A tryptophan with a broad aromatic ring sits amid the strands that form the binding site on the target, a PilZ domain-containing protein from Pseudomonadota. All structures and binding effects described here are computed estimates, with no experiment behind them.

Target sequence: MNFPSTNDFLENFGLEPLEEDPSMAYCRYVKMAPAEELEVDISFSAVADSFQAVLRCSRREVVTLSSEKVRSIKIQNDALGSGVHVVFDIHGVTSEALVKLEPELNIRWWTLRSE

Starting sequence of the 66-residue minibinder: NPDGKKRYLYRLTIEPVRTGNIIDIYLLMTIEDYDTGEILDEKLIKLTPEIGKPHDYNIKIKHPFL

Predicted complex (target, then binder):
């Protein structure tokens, strides 16, 4: 399964990493909204199978979404926009997140459960 | 009811909303009957501070439905 390359982020979002650690296959990116008060900070490690997204407003962290059991991270483009799609496992239940970066920032997280 | 199993879609949506010069951030939580599409529960929470109530607000979503 793929984690996105630095070229994938450059080509799809025009973003270069703010931090890298090749020994952990770690990258960190920040996408700022046009208003600059709003930003999403995305980091992940293919060695640690980890993902984190932090939504900041006016330099305060409002939401932190994270997982350490990531199965895949893929760039997703569709007619409604583009972002980062994350699939991860929690106790045999698949959960998913979409961190949308264009045209506007939002975060969705969902899981399907049987009861 | 011989088969009580149902499928539920639990969703969190974090939506920034701009009104003029103000950005508010909302958390919408929904539970949906996946087979019928019916919304069974819905809660909207404002994550940005109210005017006059300064505090930092950081929602940690590591395992939101455990």

That tryptophan is the target's Trp109. The binder's first strand makes backbone hydrogen bonds along the target's Ile107 to Glu115, and its fourth strand does so along the target's Val62 to Ser66. Each candidate edits the baseline, the best binder so far, and is compared with it.

What happens with glutamate in place of Lys5 and lysine in place of Arg18? The calculation disfavors the pair. Loop residue 5 leaves the target's Glu115, whose charge it now shares, and hydrogen-bonds to the target's Ser114. On the first strand, Lys18 lacks arginine's salt bridge to the target's Glu37. Fourth-strand backbone bonds also disappear, so several losses could contribute.

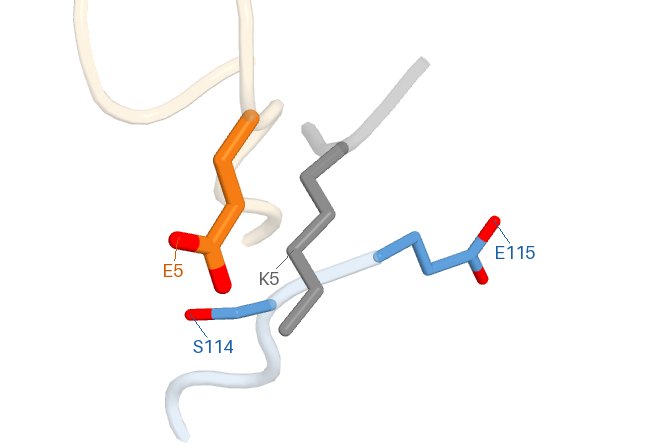
Glutamate in place of Lys5 appears near the target's Ser114 and Glu115, with the old side chain gray, the new one orange and target residues blue. Each close-up shows one of several predicted models, with close polar atoms joined by dashes; the text counts only contacts that most of the models share.

How does the binder fare with glutamine in place of Lys6, tyrosine in place of Arg7 and leucine in place of Ile14? It is strongly disfavored, and no reliable complex emerges. All three lie on the first strand. In the baseline, Lys6 and Ile14 pair with the target's Glu115 and Ile107, while Arg7 hardly reaches the target. No edit can be singled out.

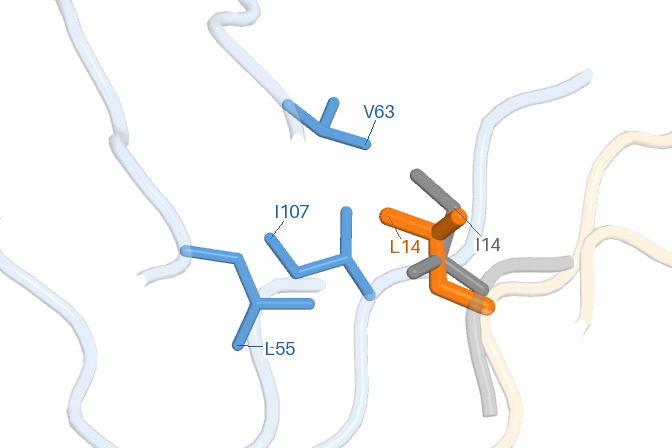
Leucine in place of Ile14 is shown with the target's Leu55, Val63 and Ile107.

What about glutamate in place of Tyr8, proline in place of Leu47 and phenylalanine in place of Tyr57? The calculation strongly disfavors this candidate too, leaving its placement uncertain. Tyr8 had rested against the target's Glu115, which might repel a glutamate. Leu47 had contacted the target's Val62 from the third strand, which proline could distort. Loop residue Tyr57 had only grazed the target.

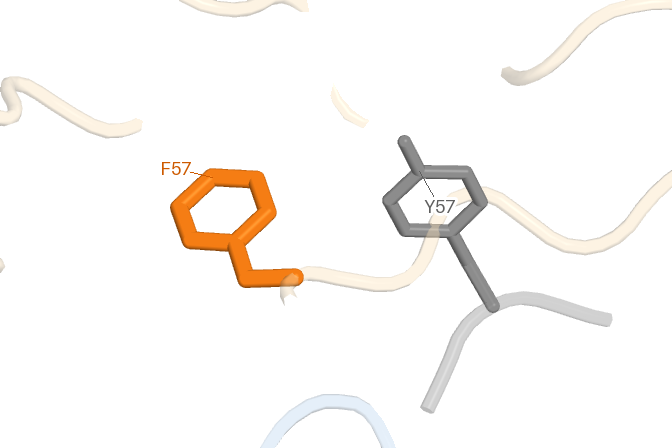
Phenylalanine in place of Tyr57 is overlaid on the baseline's pose, with no target residue near enough to draw.

Does the fourth strand benefit from methionine in place of Lys60 and asparagine in place of Ile61? The calculation has no clear preference. Polar Asn61 loses isoleucine's backbone bonds and its packing against the target's Leu65 and Trp109. Met60 reaches the target's Ser67 and Ile90, where lysine had only brushed Thr64, and may compensate.

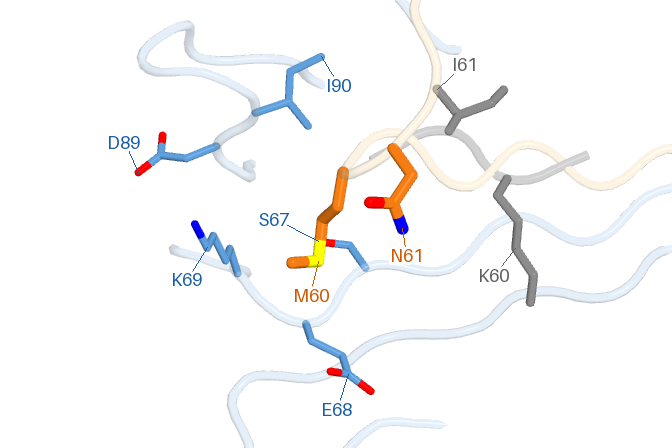
Methionine in place of Lys60 and asparagine in place of Ile61 are overlaid on the old binder near the target's Ser67, Glu68 and Ile90.

What comes of tryptophan in place of Leu12? This edit is favored by the calculation and enters the baseline. The first-strand residue keeps its backbone bond to the target's Trp109 and now packs against it too, as does the binder's Ile14. The added nonpolar contact plausibly outweighs a lost hydrogen bond between the binder's Glu15 and the target's Asn106.

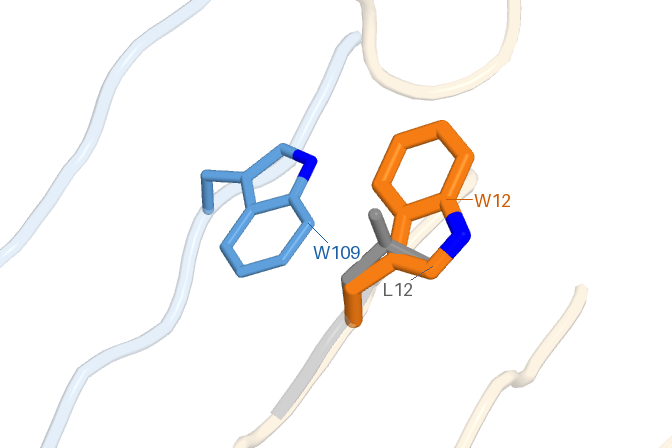
Tryptophan in place of Leu12 is shown beside the target's Trp109.

What is the effect of glutamine in place of Glu15 and valine in place of Ile59? The calculation finds little difference. Gln15 hydrogen-bonds to the target's Asn106, and Val59 pairs with the backbone of the target's Val62 and Thr64. Their predecessors made only faint contact, yet these bonds bring no predicted gain.

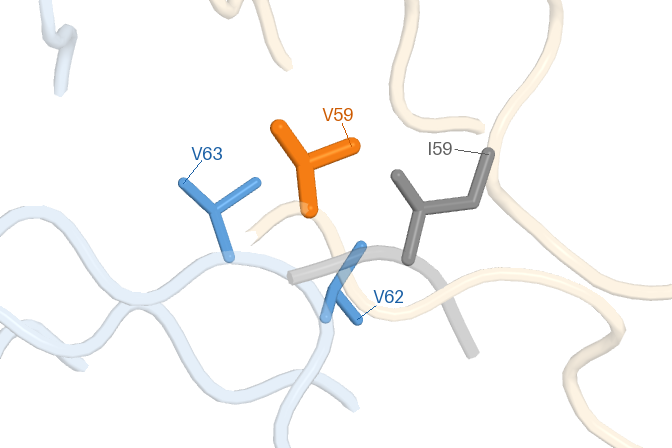
Valine in place of Ile59 is shown with the target's Val62 and Val63.

Does lysine in place of Leu66 matter? It is neither favored nor disfavored. The binder's terminal leucine had lain against the target's Ile90 and Val93, whereas charged lysine finds no lasting partner. That nonpolar contact appears dispensable.

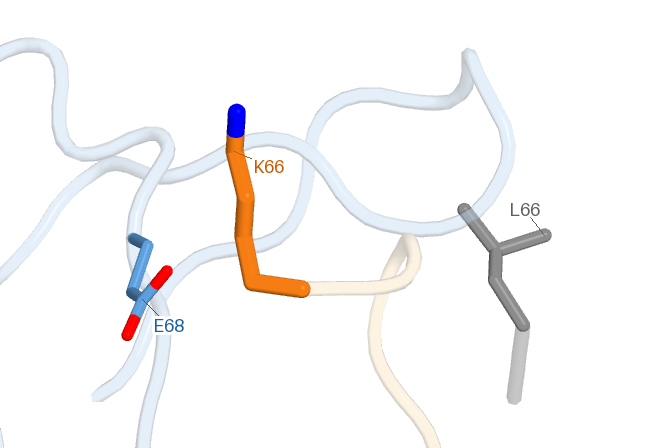
Lysine in place of Leu66 is overlaid on the old binder near the target's Glu68.

What follows from isoleucine in place of Leu27, leucine in place of Pro49 and methionine in place of Phe65? The calculation favors the trio, and all three join the baseline. On the third strand, Pro49 had just skimmed the target's Arg60, but Leu49 settles against the target's Cys57 and Val62, a fitting surface for a nonpolar side chain. Loop residue Met65 contacts the target's Arg113 and bonds to it through the backbone, where Phe65 had no steady partner in the baseline. Second-strand residue 27 remains marginal. The credit cannot be divided.

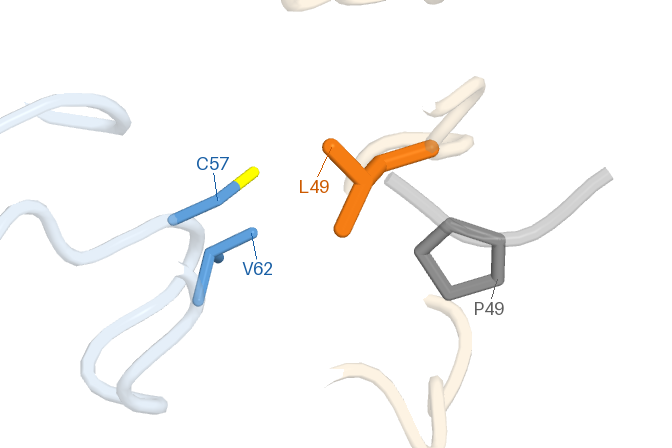
Leucine in place of Pro49 is overlaid on the old binder beside the target's Cys57 and Val62.

How does phenylalanine in place of His55 compare? The calculation rates it about level. Both rings lie against the target's Arg60 and Val62, and this loop position keeps its backbone bond to that arginine. Phenylalanine also reaches the target's Cys57, without evident benefit.

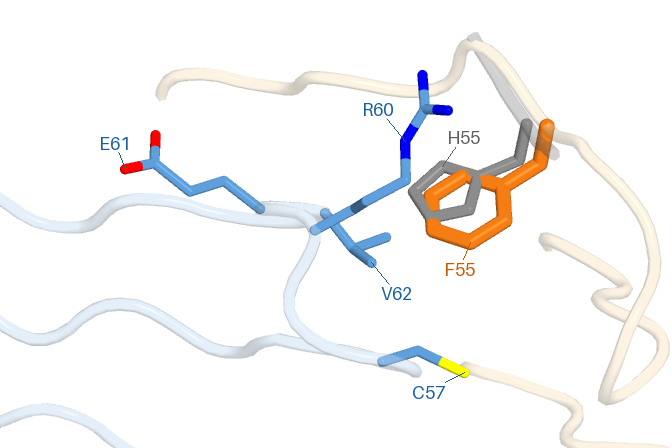
Phenylalanine in place of His55 is shown with the target's Cys57, Arg60, Glu61 and Val62.

What does proline in place of Ile14 do? It is heavily disfavored by the calculation. Pro14 touches the target's Val63 and Trp109, but isoleucine's packing and backbone bond with the target's Ile107 are gone. Proline has no amide hydrogen to donate, which probably disrupts strand pairing. Nearby, the binder's Pro16 loses the target's Leu38, Leu105 and Asn106.

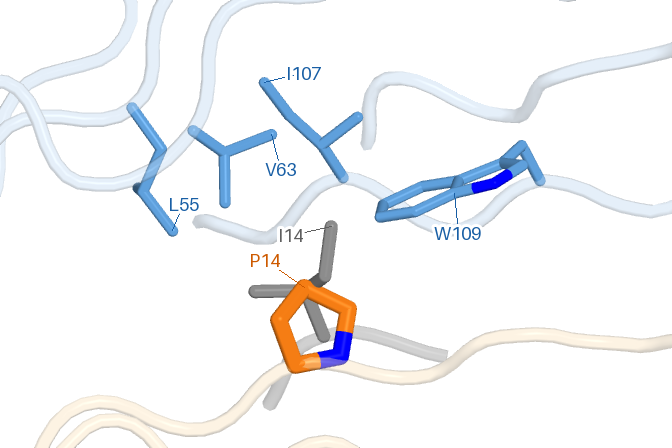
Proline in place of Ile14 is shown among the target's Leu55, Val63, Ile107 and Trp109.

How do alanine in place of Arg18 and phenylalanine in place of Ile25 fare? Together they are disfavored. Ala18 retains little of arginine's contact with the target's Ala35. On the second strand, Phe25 adds the target's Leu38 and Cys57 to isoleucine's partners, Leu55 and Val62. However, the binder's Ile14 and Pro16 lose packing, so the larger ring may be crowding them.

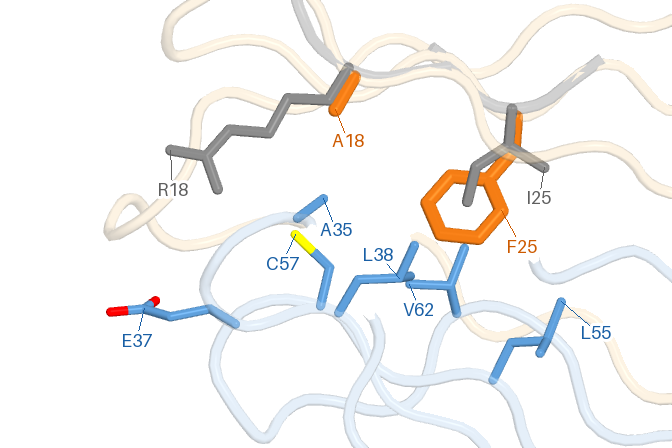
Alanine in place of Arg18 and phenylalanine in place of Ile25 appear with the target's Ala35, Leu38, Leu55, Cys57 and Val62.

What results from lysine in place of Arg7, asparagine in place of Arg18 and valine in place of Ile23? The calculation disfavors them by a wide margin. Residue 7 stays peripheral, Asn18 still meets the target's Ala35, and second-strand Val23 still meets the target's Leu38 and Cys57. Elsewhere, the binder's Pro16 loses the target's Leu55, but the contacts do not explain so large a drop.

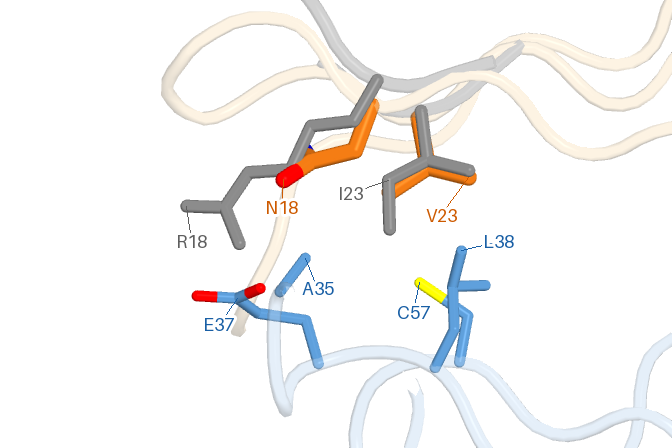
Asparagine in place of Arg18 and valine in place of Ile23 appear with the target's Ala35, Glu37, Leu38 and Cys57.

What happens with leucine in place of Trp12 and leucine in place of Ile27? These returns to the starting residues are favored and carried forward. In this baseline, Trp12 bonds to the backbone of the target's Trp109 but no longer packs against it. Leu12 keeps the bond and reaches the target's Leu65, while the binder's Ile14 gains the target's Val63 and Leu65. Residue 27 remains marginal. The best size at position 12 may depend on the surrounding residues.

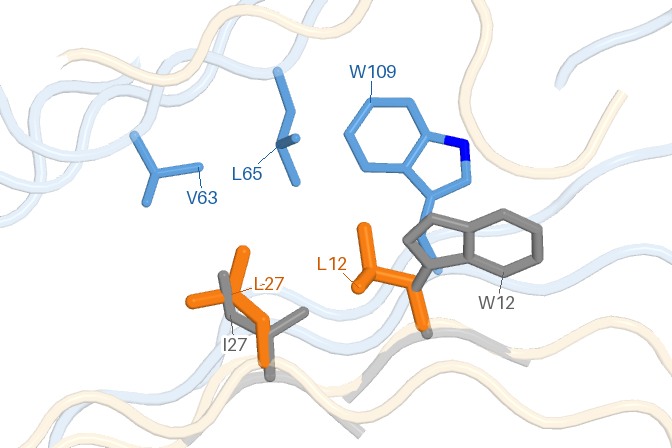
Leucine in place of Trp12 and leucine in place of Ile27 appear with the target's Val63, Leu65 and Trp109.

What about phenylalanine in place of Ile25, now with valine in place of Ile61? This combination is sharply disfavored. Val61 preserves isoleucine's backbone bonds and its contact with the target's Leu65. Phe25 again spreads onto the target's Leu38 and Cys57, while the binder's Leu12, Ile14 and Pro16 each lose packing. Crowding is again plausible, although phenylalanine is never tested alone.

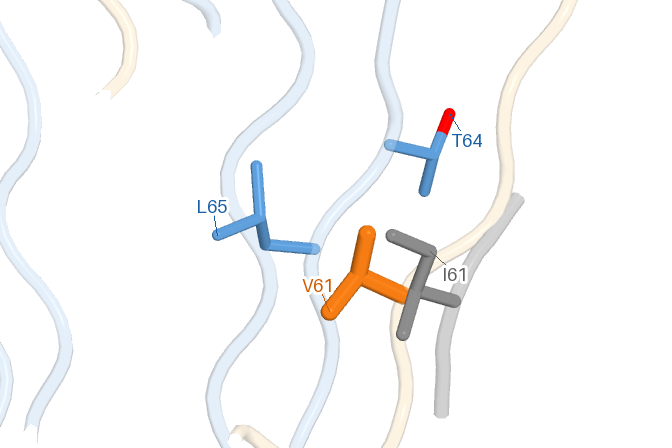
Valine in place of Ile61 is shown with the target's Thr64 and Leu65.

How does the binder respond to isoleucine in place of Leu12, tyrosine in place of Glu15 and arginine in place of Ile59? The calculation strongly disfavors the set and yields no trustworthy pose. Leu12 and Ile59 had each paired with a target strand, while Glu15 had scarcely met the target's Asn106. Disturbing both pairings is one possible cause.

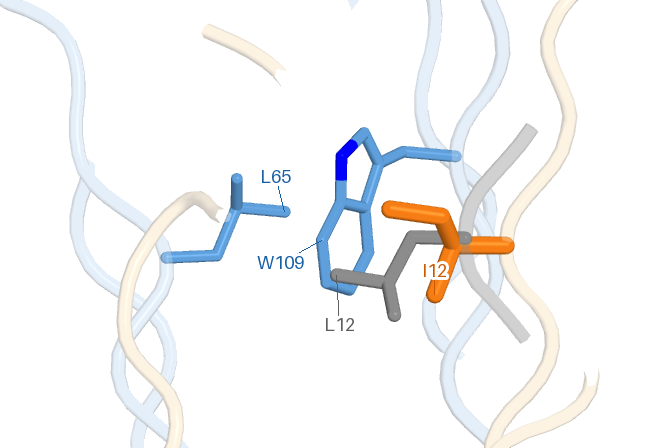
Isoleucine in place of Leu12 is shown with the target's Leu65 and Trp109.

What changes with serine in place of Tyr10 and glutamine in place of Glu15? The calculation is essentially indifferent. Ser10 gives up the ring's contact with the target's Arg113 but keeps the backbone bond to the target's Thr111, and Gln15 again bonds to the target's Asn106. At position 10, the backbone may matter more than the ring.

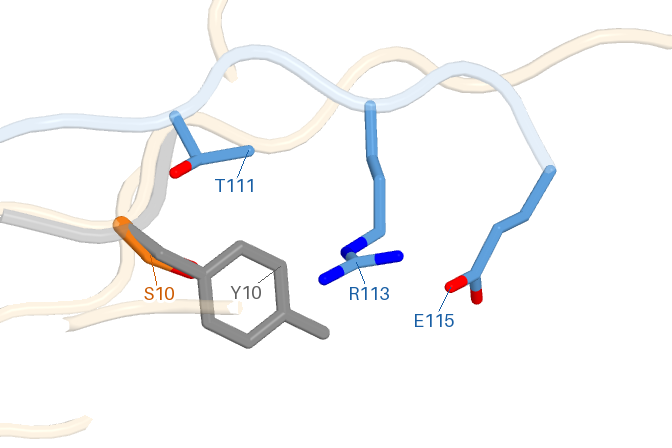
Serine in place of Tyr10 is shown with the target's Thr111, Arg113 and Glu115.

The best design overall is the baseline with Leu12 and Leu27 restored: NPDGKKRYLYRLTIEPVRTGNIIDIYLLMTIEDYDTGEILDEKLIKLTLEIGKPHDYNIKIKHPML

It differs from the start only by leucine in place of Pro49 and methionine in place of Phe65. The calculation strongly favors it over the start and models its interface with confidence, with Met65 now making a backbone bond to the target's Thr111.

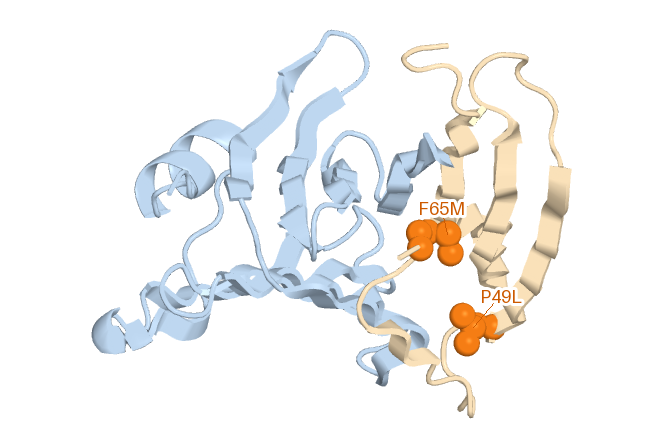
The final complex shows the target in pale blue, the binder in pale orange and the side chains that differ from the start as orange spheres.

Against this target, the predictions favor backbone pairing on two sides: binder residues 6, 8, 10, 12 and 14 along the target's Ile107 to Glu115, and residues 59 and 61 along the target's Val62 to Ser66. Between these pairings, they favor moderately sized nonpolar side chains, with the binder's Leu12, Ile14, Pro16, Ile23 and Ile25 covering the target's Leu38, Leu55, Val62, Val63, Leu65 and Ile107. Leucine at binder position 49, against the target's Cys57 and Val62, is favored in company with methionine at 65. Binder positions 10, 55 and 66 appear more forgiving.

The clearest thing to avoid is proline at binder position 14. Phenylalanine at 25 and replacements for Arg18 also occur only in disfavored candidates, though always alongside other edits. An added contact is predicted to be of doubtful value when neighboring residues lose their fit.